Target, a bacterial protein of the C_GCAxxG_C_C family: MNKAECSEQCFLSGFNCAQAVFSTYSGELGLDPELALKIAGSFGGGMGHIGETCGAVTGAIMLIGLKHGKVRVDDTAAKEKTYTLVQEYKRQFVELNGSIRCKELLGYDISVPKEMSAAGEKNLFKTICPKLVRDSSEIVEKLLYLK
Starting binder, a nanobody: QVQLVESGGGLVQAGGSLRLSCAVSGRTDSIGFVGWFRQAPGKEREFVATILWFNDIALYADSVKGRFTISRDTAKNMVFLQMNSLKIEDTALYYCAVKGLSPGGDYEIPEEYDYWGQGTQVTVSS

The two are predicted to dock like this:
């Protein structure tokens, strides 16, 4: 089973999309697994059920930062590299899935309780979200040369 | 359709070690977590440790962190619980359990686990 499939299984096992994408690859970048799950945890549900940026997307963006992010205020090269990677990641993700916003990807605004229930009744968290996690993982794995 | 067989329980003195084994068979393609729970007489089942079947992420109850290590052997379809520095209060019937794929589920909740072994007794004496 490749890592993108492992990331999908991590989501299907109970962690949110951001935890699944981020924790699957972050250990290879030196981050403690428990810390990875904590850091990513609030980004699920389009950032805490706000329905905005998909957790699969924010998980990948966090990996870009973890690998290449600047730590010195004037490191313009690291800033430019990470922003370029984020834009290319977004281009590829949107090409496959049409959007980066949870509510657009699901067709429901999960910040509204009735719409969250409707998305659940249609099994979207078991059908659409696993695909988003797998796609995001495959894109970021290739962009960052992860194993 | 998952079967679980625990082994490795027994009598051990406080401060000693035991290694529990859980043989997992059947439909393994739908497994999320494989976990260990324990139940002392007159008490509720309590979470001990769990591991993602396809990811090597192990999680522990606070009471065993640093003393117990959960691991898996994918070639043998086995999950192990290495128990070190055993205390009298670790005495319990230890169960291996499987939680299937369920988005949003909680790995510490026994009711979230679909398949259970029969248990193996661990008795820690003074």
């Amino acid at each position: 089973m490749n890592k993108a499939e492992c990331s999908e299984q991590c989501f299907l096992s109970g962690f949110n999309c951001a935890q699944a994408v981020f924790s699957t690859y972050s250990g290879e970048l030196g981050l403690d697994p428990e810390l990875a799950l904590k850091i990513a945890g609030s980004f699920g549900g389009g950032m805490g059920h706000i329905g905005e940026t998909c957790g699969a997307v924010t998980g990948a963006i966090m990996l870009i930062g973890l690998k290449h992010g600047k730590v010195r205020v004037d490191d313009t090269a690291a800033k430019e590299k990470t922003y370029t990677l984020v834009q290319e990641y977004k281009r590829q993700f949107v090409e496959l899935n049409g959007s980066i916003r949870c509510k657009e990807l699901l067709g429901y605004d999960i910040s509204v309780p009735k719409e969250m229930s409707a998305a659940g009744e249609k099994n979207l968290f078991k059908t659409i979200c696993p695909k988003l996690v797998r796609d995001s993982s495959e894109i970021v794995e290739k962009l960052l040369y992860l194993k | 359709q998952v079967q679980l067989v625990e082994s490795g329980g027994g009598l051990v003195q406080a401060g000693g070690s035991l290694r529990l084994s859980c043989a997992v068979s059947g439909r393994t393609d739908s497994i999320g977590f494989v976990g260990w729970f324990r139940q002392a007489p007159g008490k509720e089942r309590e979470f001990v440790a769990t591991i993602l079947w396809f990811n090597d992420i192990a999680l522990y109850a606070d009471s065993v962190k640093g003393r117990f290590t959960i691991s898996r052997d994918t070639a043998k379809n086995m999950v192990f619980l290495q128990m070190n520095s055993l205390k009298i209060e670790d005495t319990a019937l230890y169960y291996c359990a499987v939680k299937g794929l369920s988005p949003g589920g909680d790995y510490e909740i026994p009711e979230e686990y679909d398949y259970w072994g029969q248990g193996t007794q661990v008795t820690v004496s003074s």

Residues are numbered straight along each chain as shown, not by an antibody scheme.

The site on the target is mostly greasy. One helix offers Cys6, Gln9, Cys10, Phe11, Leu12 and Ser13, and runs into a loop with Gly14 and Phe15. Around it lie Met1, Ser23, Thr24, Pro33, Glu34, Leu37, Phe125 and Lys126. The starting nanobody meets this surface with all three CDRs. Phe33 in CDR1 rests on Ser13 and Phe15. In CDR2, Leu52, Phe54 and Leu59 add hydrophobic contacts, and Asn55 hydrogen-bonds to the backbone of Cys6. CDR3 lies along Phe11 to Phe15, and the framework residue Lys65 forms a salt bridge with the target's Glu34.

Every structure and every verdict here is computed by a model; nothing has been measured, and whether any of these designs binds is unknown. Each design is compared with the parent, the best one so far.

### Design 1: Leu52Met with Pro103Trp

This pair, one edit in CDR2 and one in CDR3, is predicted to be strongly deleterious, and the parent stays. In the parent, Leu52 sits against the target's Cys10 and Phe15, while Pro103 touches Phe11, Leu12 and Lys126. With both edits, the model finds no placement it trusts. Tryptophan is far bulkier than proline, so crowding may contribute, but the two edits cannot be separated.

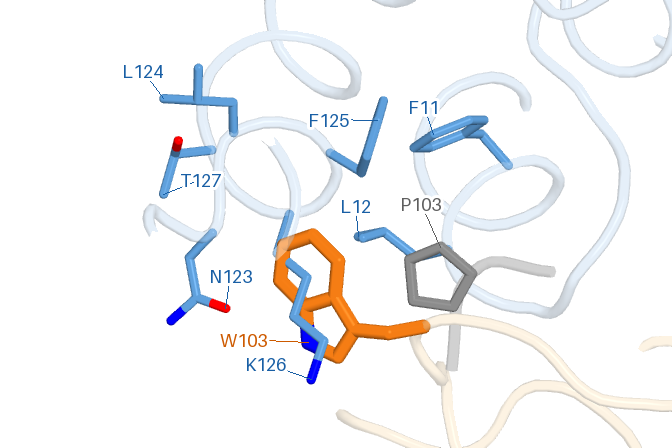
Pro103Trp laid onto the parent's pose, with the old side chain in gray, the new one in orange and target residues, including Phe11, Leu12 and Lys126, in blue. Only one of the repeated predictions is pictured each time, with dashes for its possible hydrogen bonds; some don't hold up in repeat predictions, and the text doesn't count them.

### Design 2: Ile57Tyr

Changing this CDR2 residue is predicted to be strongly deleterious, so the parent is kept. Ile57 makes only light contact with Ser23 and Leu37 of the target, yet with tyrosine there the predicted pose is no longer reliable. The larger, more polar side chain may not fit this spot, though such slight contacts explain little.

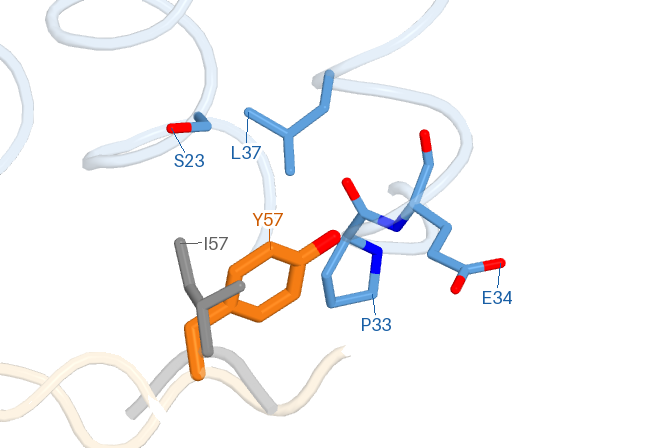
Ile57Tyr beside the target's Ser23, Pro33, Glu34 and Leu37.

### Design 3: Leu101Phe with Gly104Leu

Both edits fall in CDR3, and together they make a much poorer predicted binder; the parent is unchanged. Leu101 rests on the target's Leu12, and Gly104 pairs backbone to backbone with Gly14. Neither contact can be traced with confidence afterwards. Both new side chains are larger, which perhaps strains a closely fitted loop, but the blame cannot be divided.

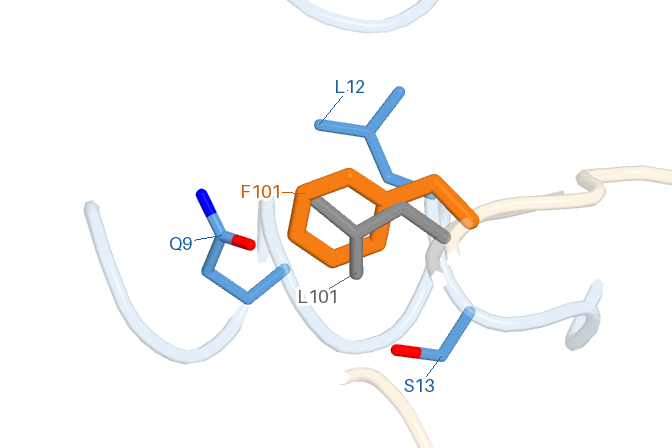
Leu101Phe near the target's Gln9, Leu12 and Ser13.

### Design 4: Leu59Ile with Gly104Ser

Here a subtle CDR2 edit joins a small CDR3 one, and the pair is predicted to be strongly deleterious. The same parent goes forward. Leu59 touches the target's Phe15 and Leu37, and Gly104 holds its backbone hydrogen bond to Gly14. The model gives no dependable pose for the variant. Isoleucine is as greasy as leucine, so lost hydrophobicity is not an obvious cause, and the contacts do not say which edit matters more.

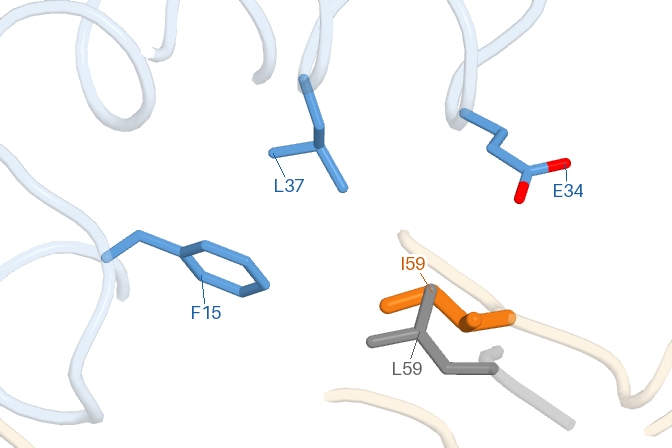
Leu59Ile near the target's Phe15, Glu34 and Leu37.

### Design 5: Ile57Phe with Leu59Ala

Two CDR2 neighbors change at once, giving a much poorer predicted binder, and the parent remains. Ile57 brushes Ser23 and Leu37; Leu59 makes the fuller contact, with Phe15 and Leu37. Once again the binding pose is left uncertain. Alanine is probably too small to fill leucine's place, but phenylalanine arrives with it, so neither edit can be judged alone.

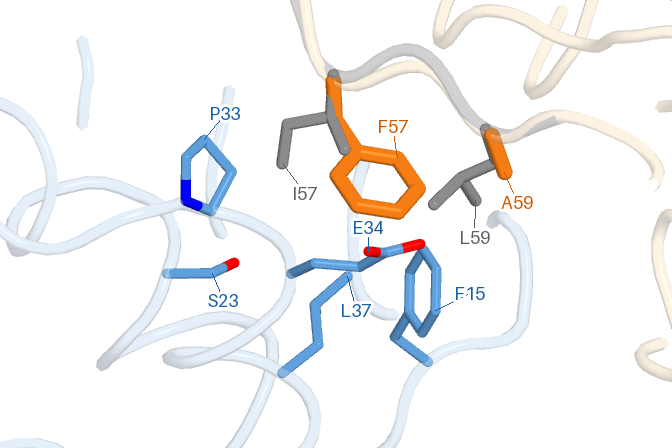
Ile57Phe and Leu59Ala laid onto the parent's pose, near the target's Phe15, Ser23 and Leu37.

### Design 6: Leu59Arg with Gly104Pro

This CDR2 and CDR3 pair is predicted to be strongly deleterious, and the parent holds its place. In the parent, Leu59 lies on Phe15 and Leu37, and the backbone of Gly104 bonds to that of Gly14. No trustworthy pose survives the change. Arginine likely puts a charge where the target offers greasy side chains, though proline at 104 may matter as much.

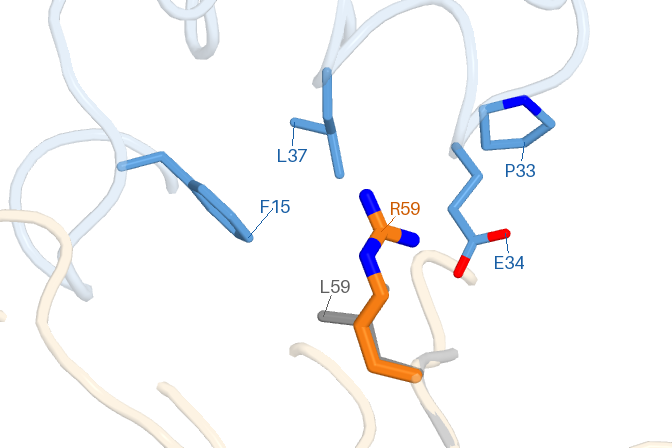
Leu59Arg laid onto the parent's pose, near the target's Phe15, Pro33, Glu34 and Leu37.

### Design 7: Ile57Thr

Tested alone, this CDR2 edit is predicted to be strongly deleterious; the parent does not change. Isoleucine's light touch on Ser23 and Leu37 gives way to a pose the model cannot settle. Threonine is smaller and more polar, while the tyrosine of design 2 is larger. Perhaps the position suits a mid-sized, greasy side chain, although its contacts alone would not suggest so much sensitivity.

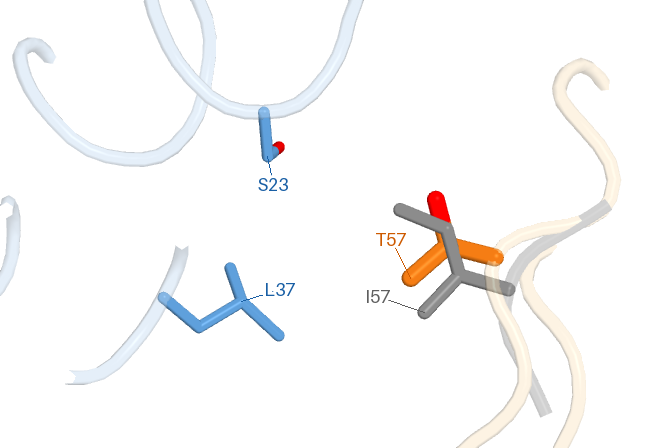
Ile57Thr near the target's Ser23 and Leu37.

### Design 8: Phe33Leu

This CDR1 edit is predicted to be beneficial, and the design becomes the new parent. The gain is not obvious from position 33 itself: phenylalanine sits firmly on the target's Ser13 and Phe15, whereas leucine only grazes them. Elsewhere, Ile57 now makes fuller contact with Ser23. The smaller side chain may let the rest of the interface settle better, but that is a guess.

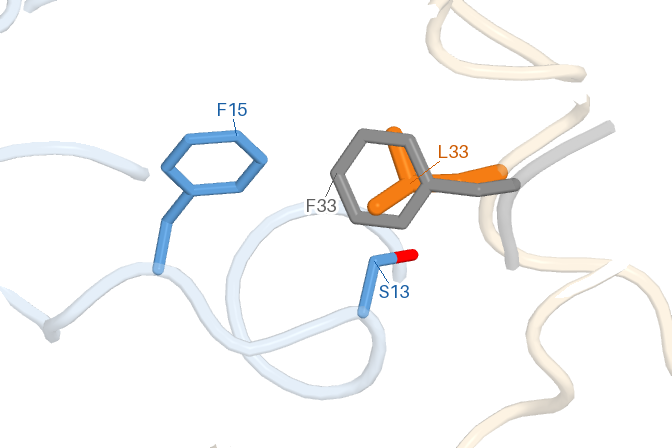
Phe33Leu near the target's Ser13 and Phe15.

### Design 9: Tyr107His

With Leu33 now in the parent, this CDR3 edit is predicted to be deleterious and is not carried forward. Tyr107 rests on the target's Phe15; His107 keeps no steady contact with the target. Histidine's ring is smaller and more polar, which probably makes it a weaker partner for phenylalanine.

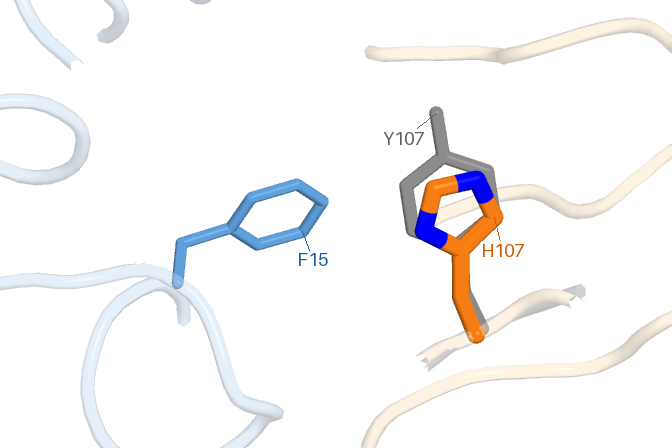
Tyr107His near the target's Phe15.

### Design 10: Leu59Tyr with Gly100Phe

One edit in CDR2 and one in CDR3 combine into a much poorer predicted binder, leaving the parent as it was. Leu59 meets Phe15 and Leu37, while Gly100 just grazes Leu12. The variant's pose is too uncertain to read. Both edits add a large aromatic ring, so a lack of room is plausible, but which ring does the harm is unknown.

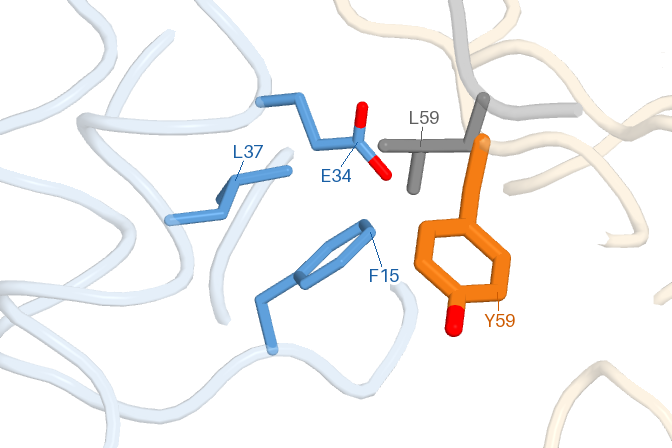
Leu59Tyr near the target's Phe15, Glu34 and Leu37.

### Design 11: Gly100Tyr with Pro103Glu

This CDR3 pair is predicted to be strongly deleterious, and the parent stands. Gly100 has only a faint contact with Leu12, but Pro103 touches Phe11, Leu12 and Lys126. The new arrangement cannot be placed with confidence. Glutamate's charge could suit Lys126, yet it probably sits poorly beside Phe11 and Leu12. The tyrosine confounds the result.

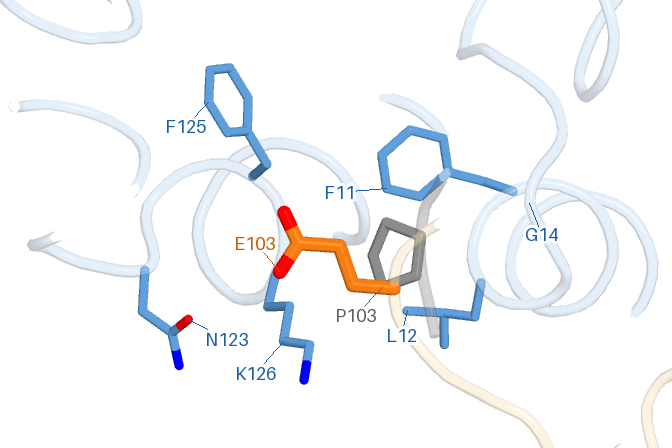
Pro103Glu near target residues including Phe11, Leu12, Phe125 and Lys126.

### Design 12: Gly104Thr with Gly105Ser

Replacing these adjacent CDR3 glycines gives a much poorer predicted binder, so the parent is retained. In this parent Gly104 lightly touches Ser13 and Gly14, and Gly105 lightly touches Gly14. The model reaches no firm pose with the replacements. Side chains may be unwelcome where the loop runs so near the target, but the pair does not show which glycine matters.

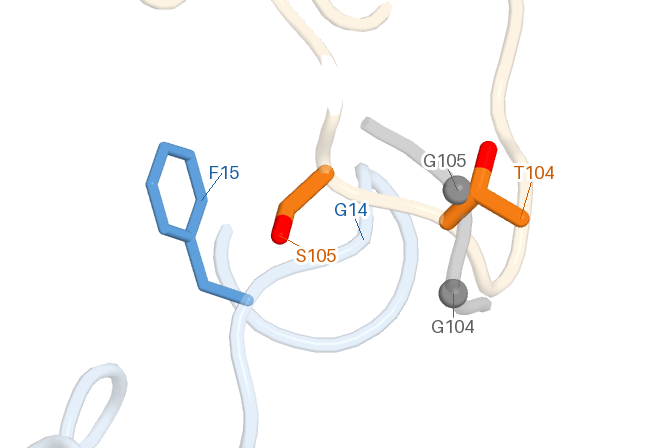
Gly104Thr and Gly105Ser near the target's Gly14 and Phe15.

### Design 13: Phe54Ser with Ile109Arg

This pair, in CDR2 and CDR3, is predicted to be beneficial and becomes the new parent. Phe54 touches Met1 and Gln9; Ser54 keeps Gln9 but exchanges Met1 for Cys6. Residue 109 has no steady target contact before or after. The backbone of Gly32, in CDR1, also gains a hydrogen bond to Ser13. A small polar serine may suit Gln9, but the edits were not tested apart, so the credit stays shared.

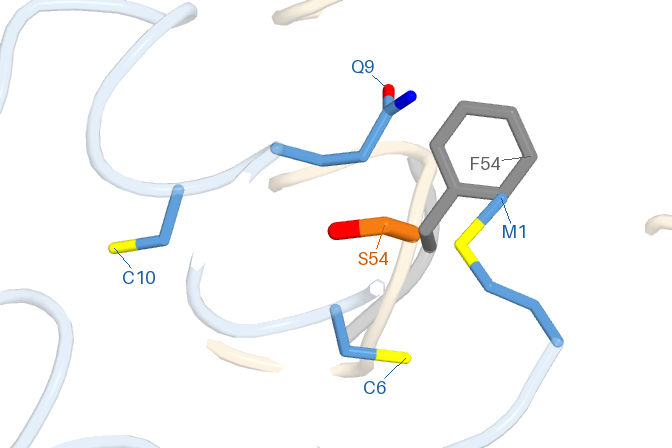
Phe54Ser near the target's Met1, Cys6, Gln9 and Cys10.

### Design 14: Leu101Glu with Tyr107Ala

Both CDR3 edits together are predicted to be strongly deleterious, and the parent is kept. Leu101 now rests on Gln9 and Leu12, and Tyr107 on Phe15. Neither contact can be confirmed in the variant. The pair likely costs greasy contact at both places, by adding a charge at 101 and removing a ring at 107, but their shares are unknown.

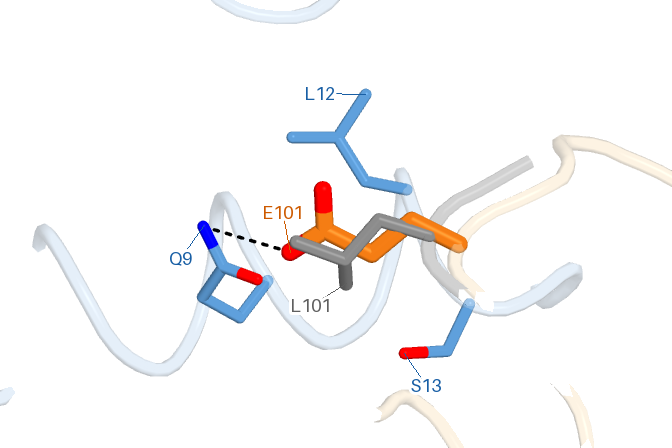
Leu101Glu near the target's Gln9, Leu12 and Ser13.

### Design 15: Gly104Thr

Now without a change at 105, this CDR3 edit is still predicted to be strongly deleterious, and the parent stays. Thr104 keeps a faint touch on Gly14 but loses the one on Ser13. Nearby, Ser102 gains a backbone hydrogen bond with Gly14, while Pro103 loses its contact with Leu12. The added side chain perhaps shifts the loop, and the new hydrogen bond does not make up for it in the prediction.

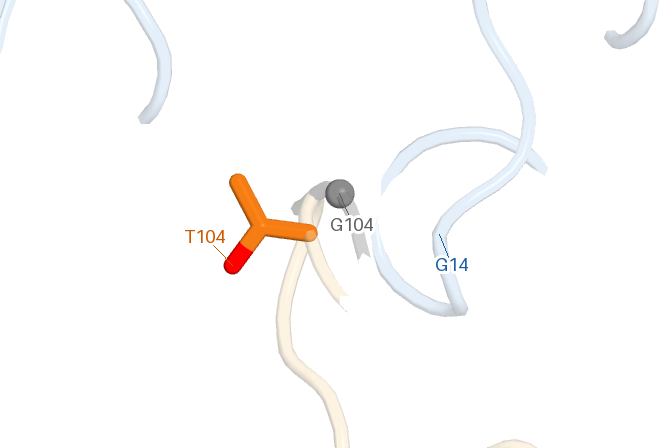
Gly104Thr near the target's Gly14.

### The best design and what the target wants

The best design is the one from trial 13, carrying Phe33Leu, Phe54Ser and Ile109Arg. It is a far better predicted binder than the starting nanobody, though the model is only moderately confident in its interface.

Final binder: QVQLVESGGGLVQAGGSLRLSCAVSGRTDSIGLVGWFRQAPGKEREFVATILWSNDIALYADSVKGRFTISRDTAKNMVFLQMNSLKIEDTALYYCAVKGLSPGGDYERPEEYDYWGQGTQVTVSS

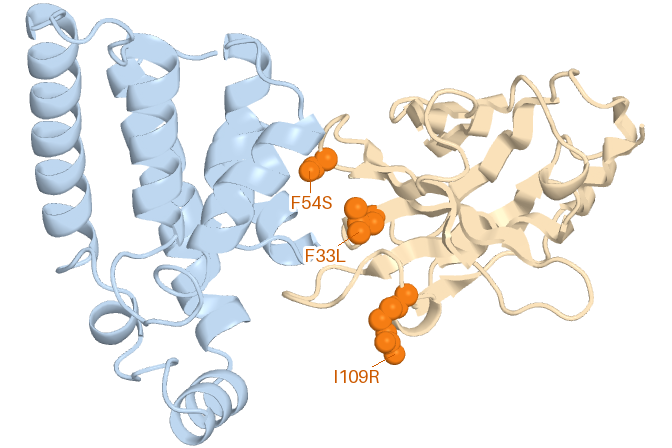
The whole final complex, with the target in pale blue, the binder in pale orange and the side chains that differ from the start as orange spheres.

The predictions favor greasy side chains over the target's greasy patches: Leu52 on Cys10 and Phe15, Leu59 on Phe15 and Leu37, Leu101 on Gln9 and Leu12, and Pro103 on Phe11, Leu12 and Lys126. Every replacement tried at these four positions fared far worse, but always alongside another edit, so keeping them is sensible rather than proven. Ile57 has firmer support, since tyrosine and threonine each failed there alone.

At 107 the predictions favor tyrosine against Phe15; histidine alone was poorer. At 104 they favor glycine: threonine alone was strongly deleterious, and every other replacement failed in company. Position 33 does better with leucine than with phenylalanine, a reminder that more contact is not always a better prediction. Serine at 54 looks acceptable near Cys6 and Gln9, but its benefit cannot be separated from that of Arg109.

Polar contacts complete the interface: Lys65 with Glu34, Lys99 with the backbone of Ser13, and the backbones of Gly32 and Ser102 with Ser13 and Leu12. None of these four residues was edited, so their worth is inferred from the modelled contacts alone. What the predictions advise against is bulk or charge placed on the greasy patch, and side chains added at Gly104.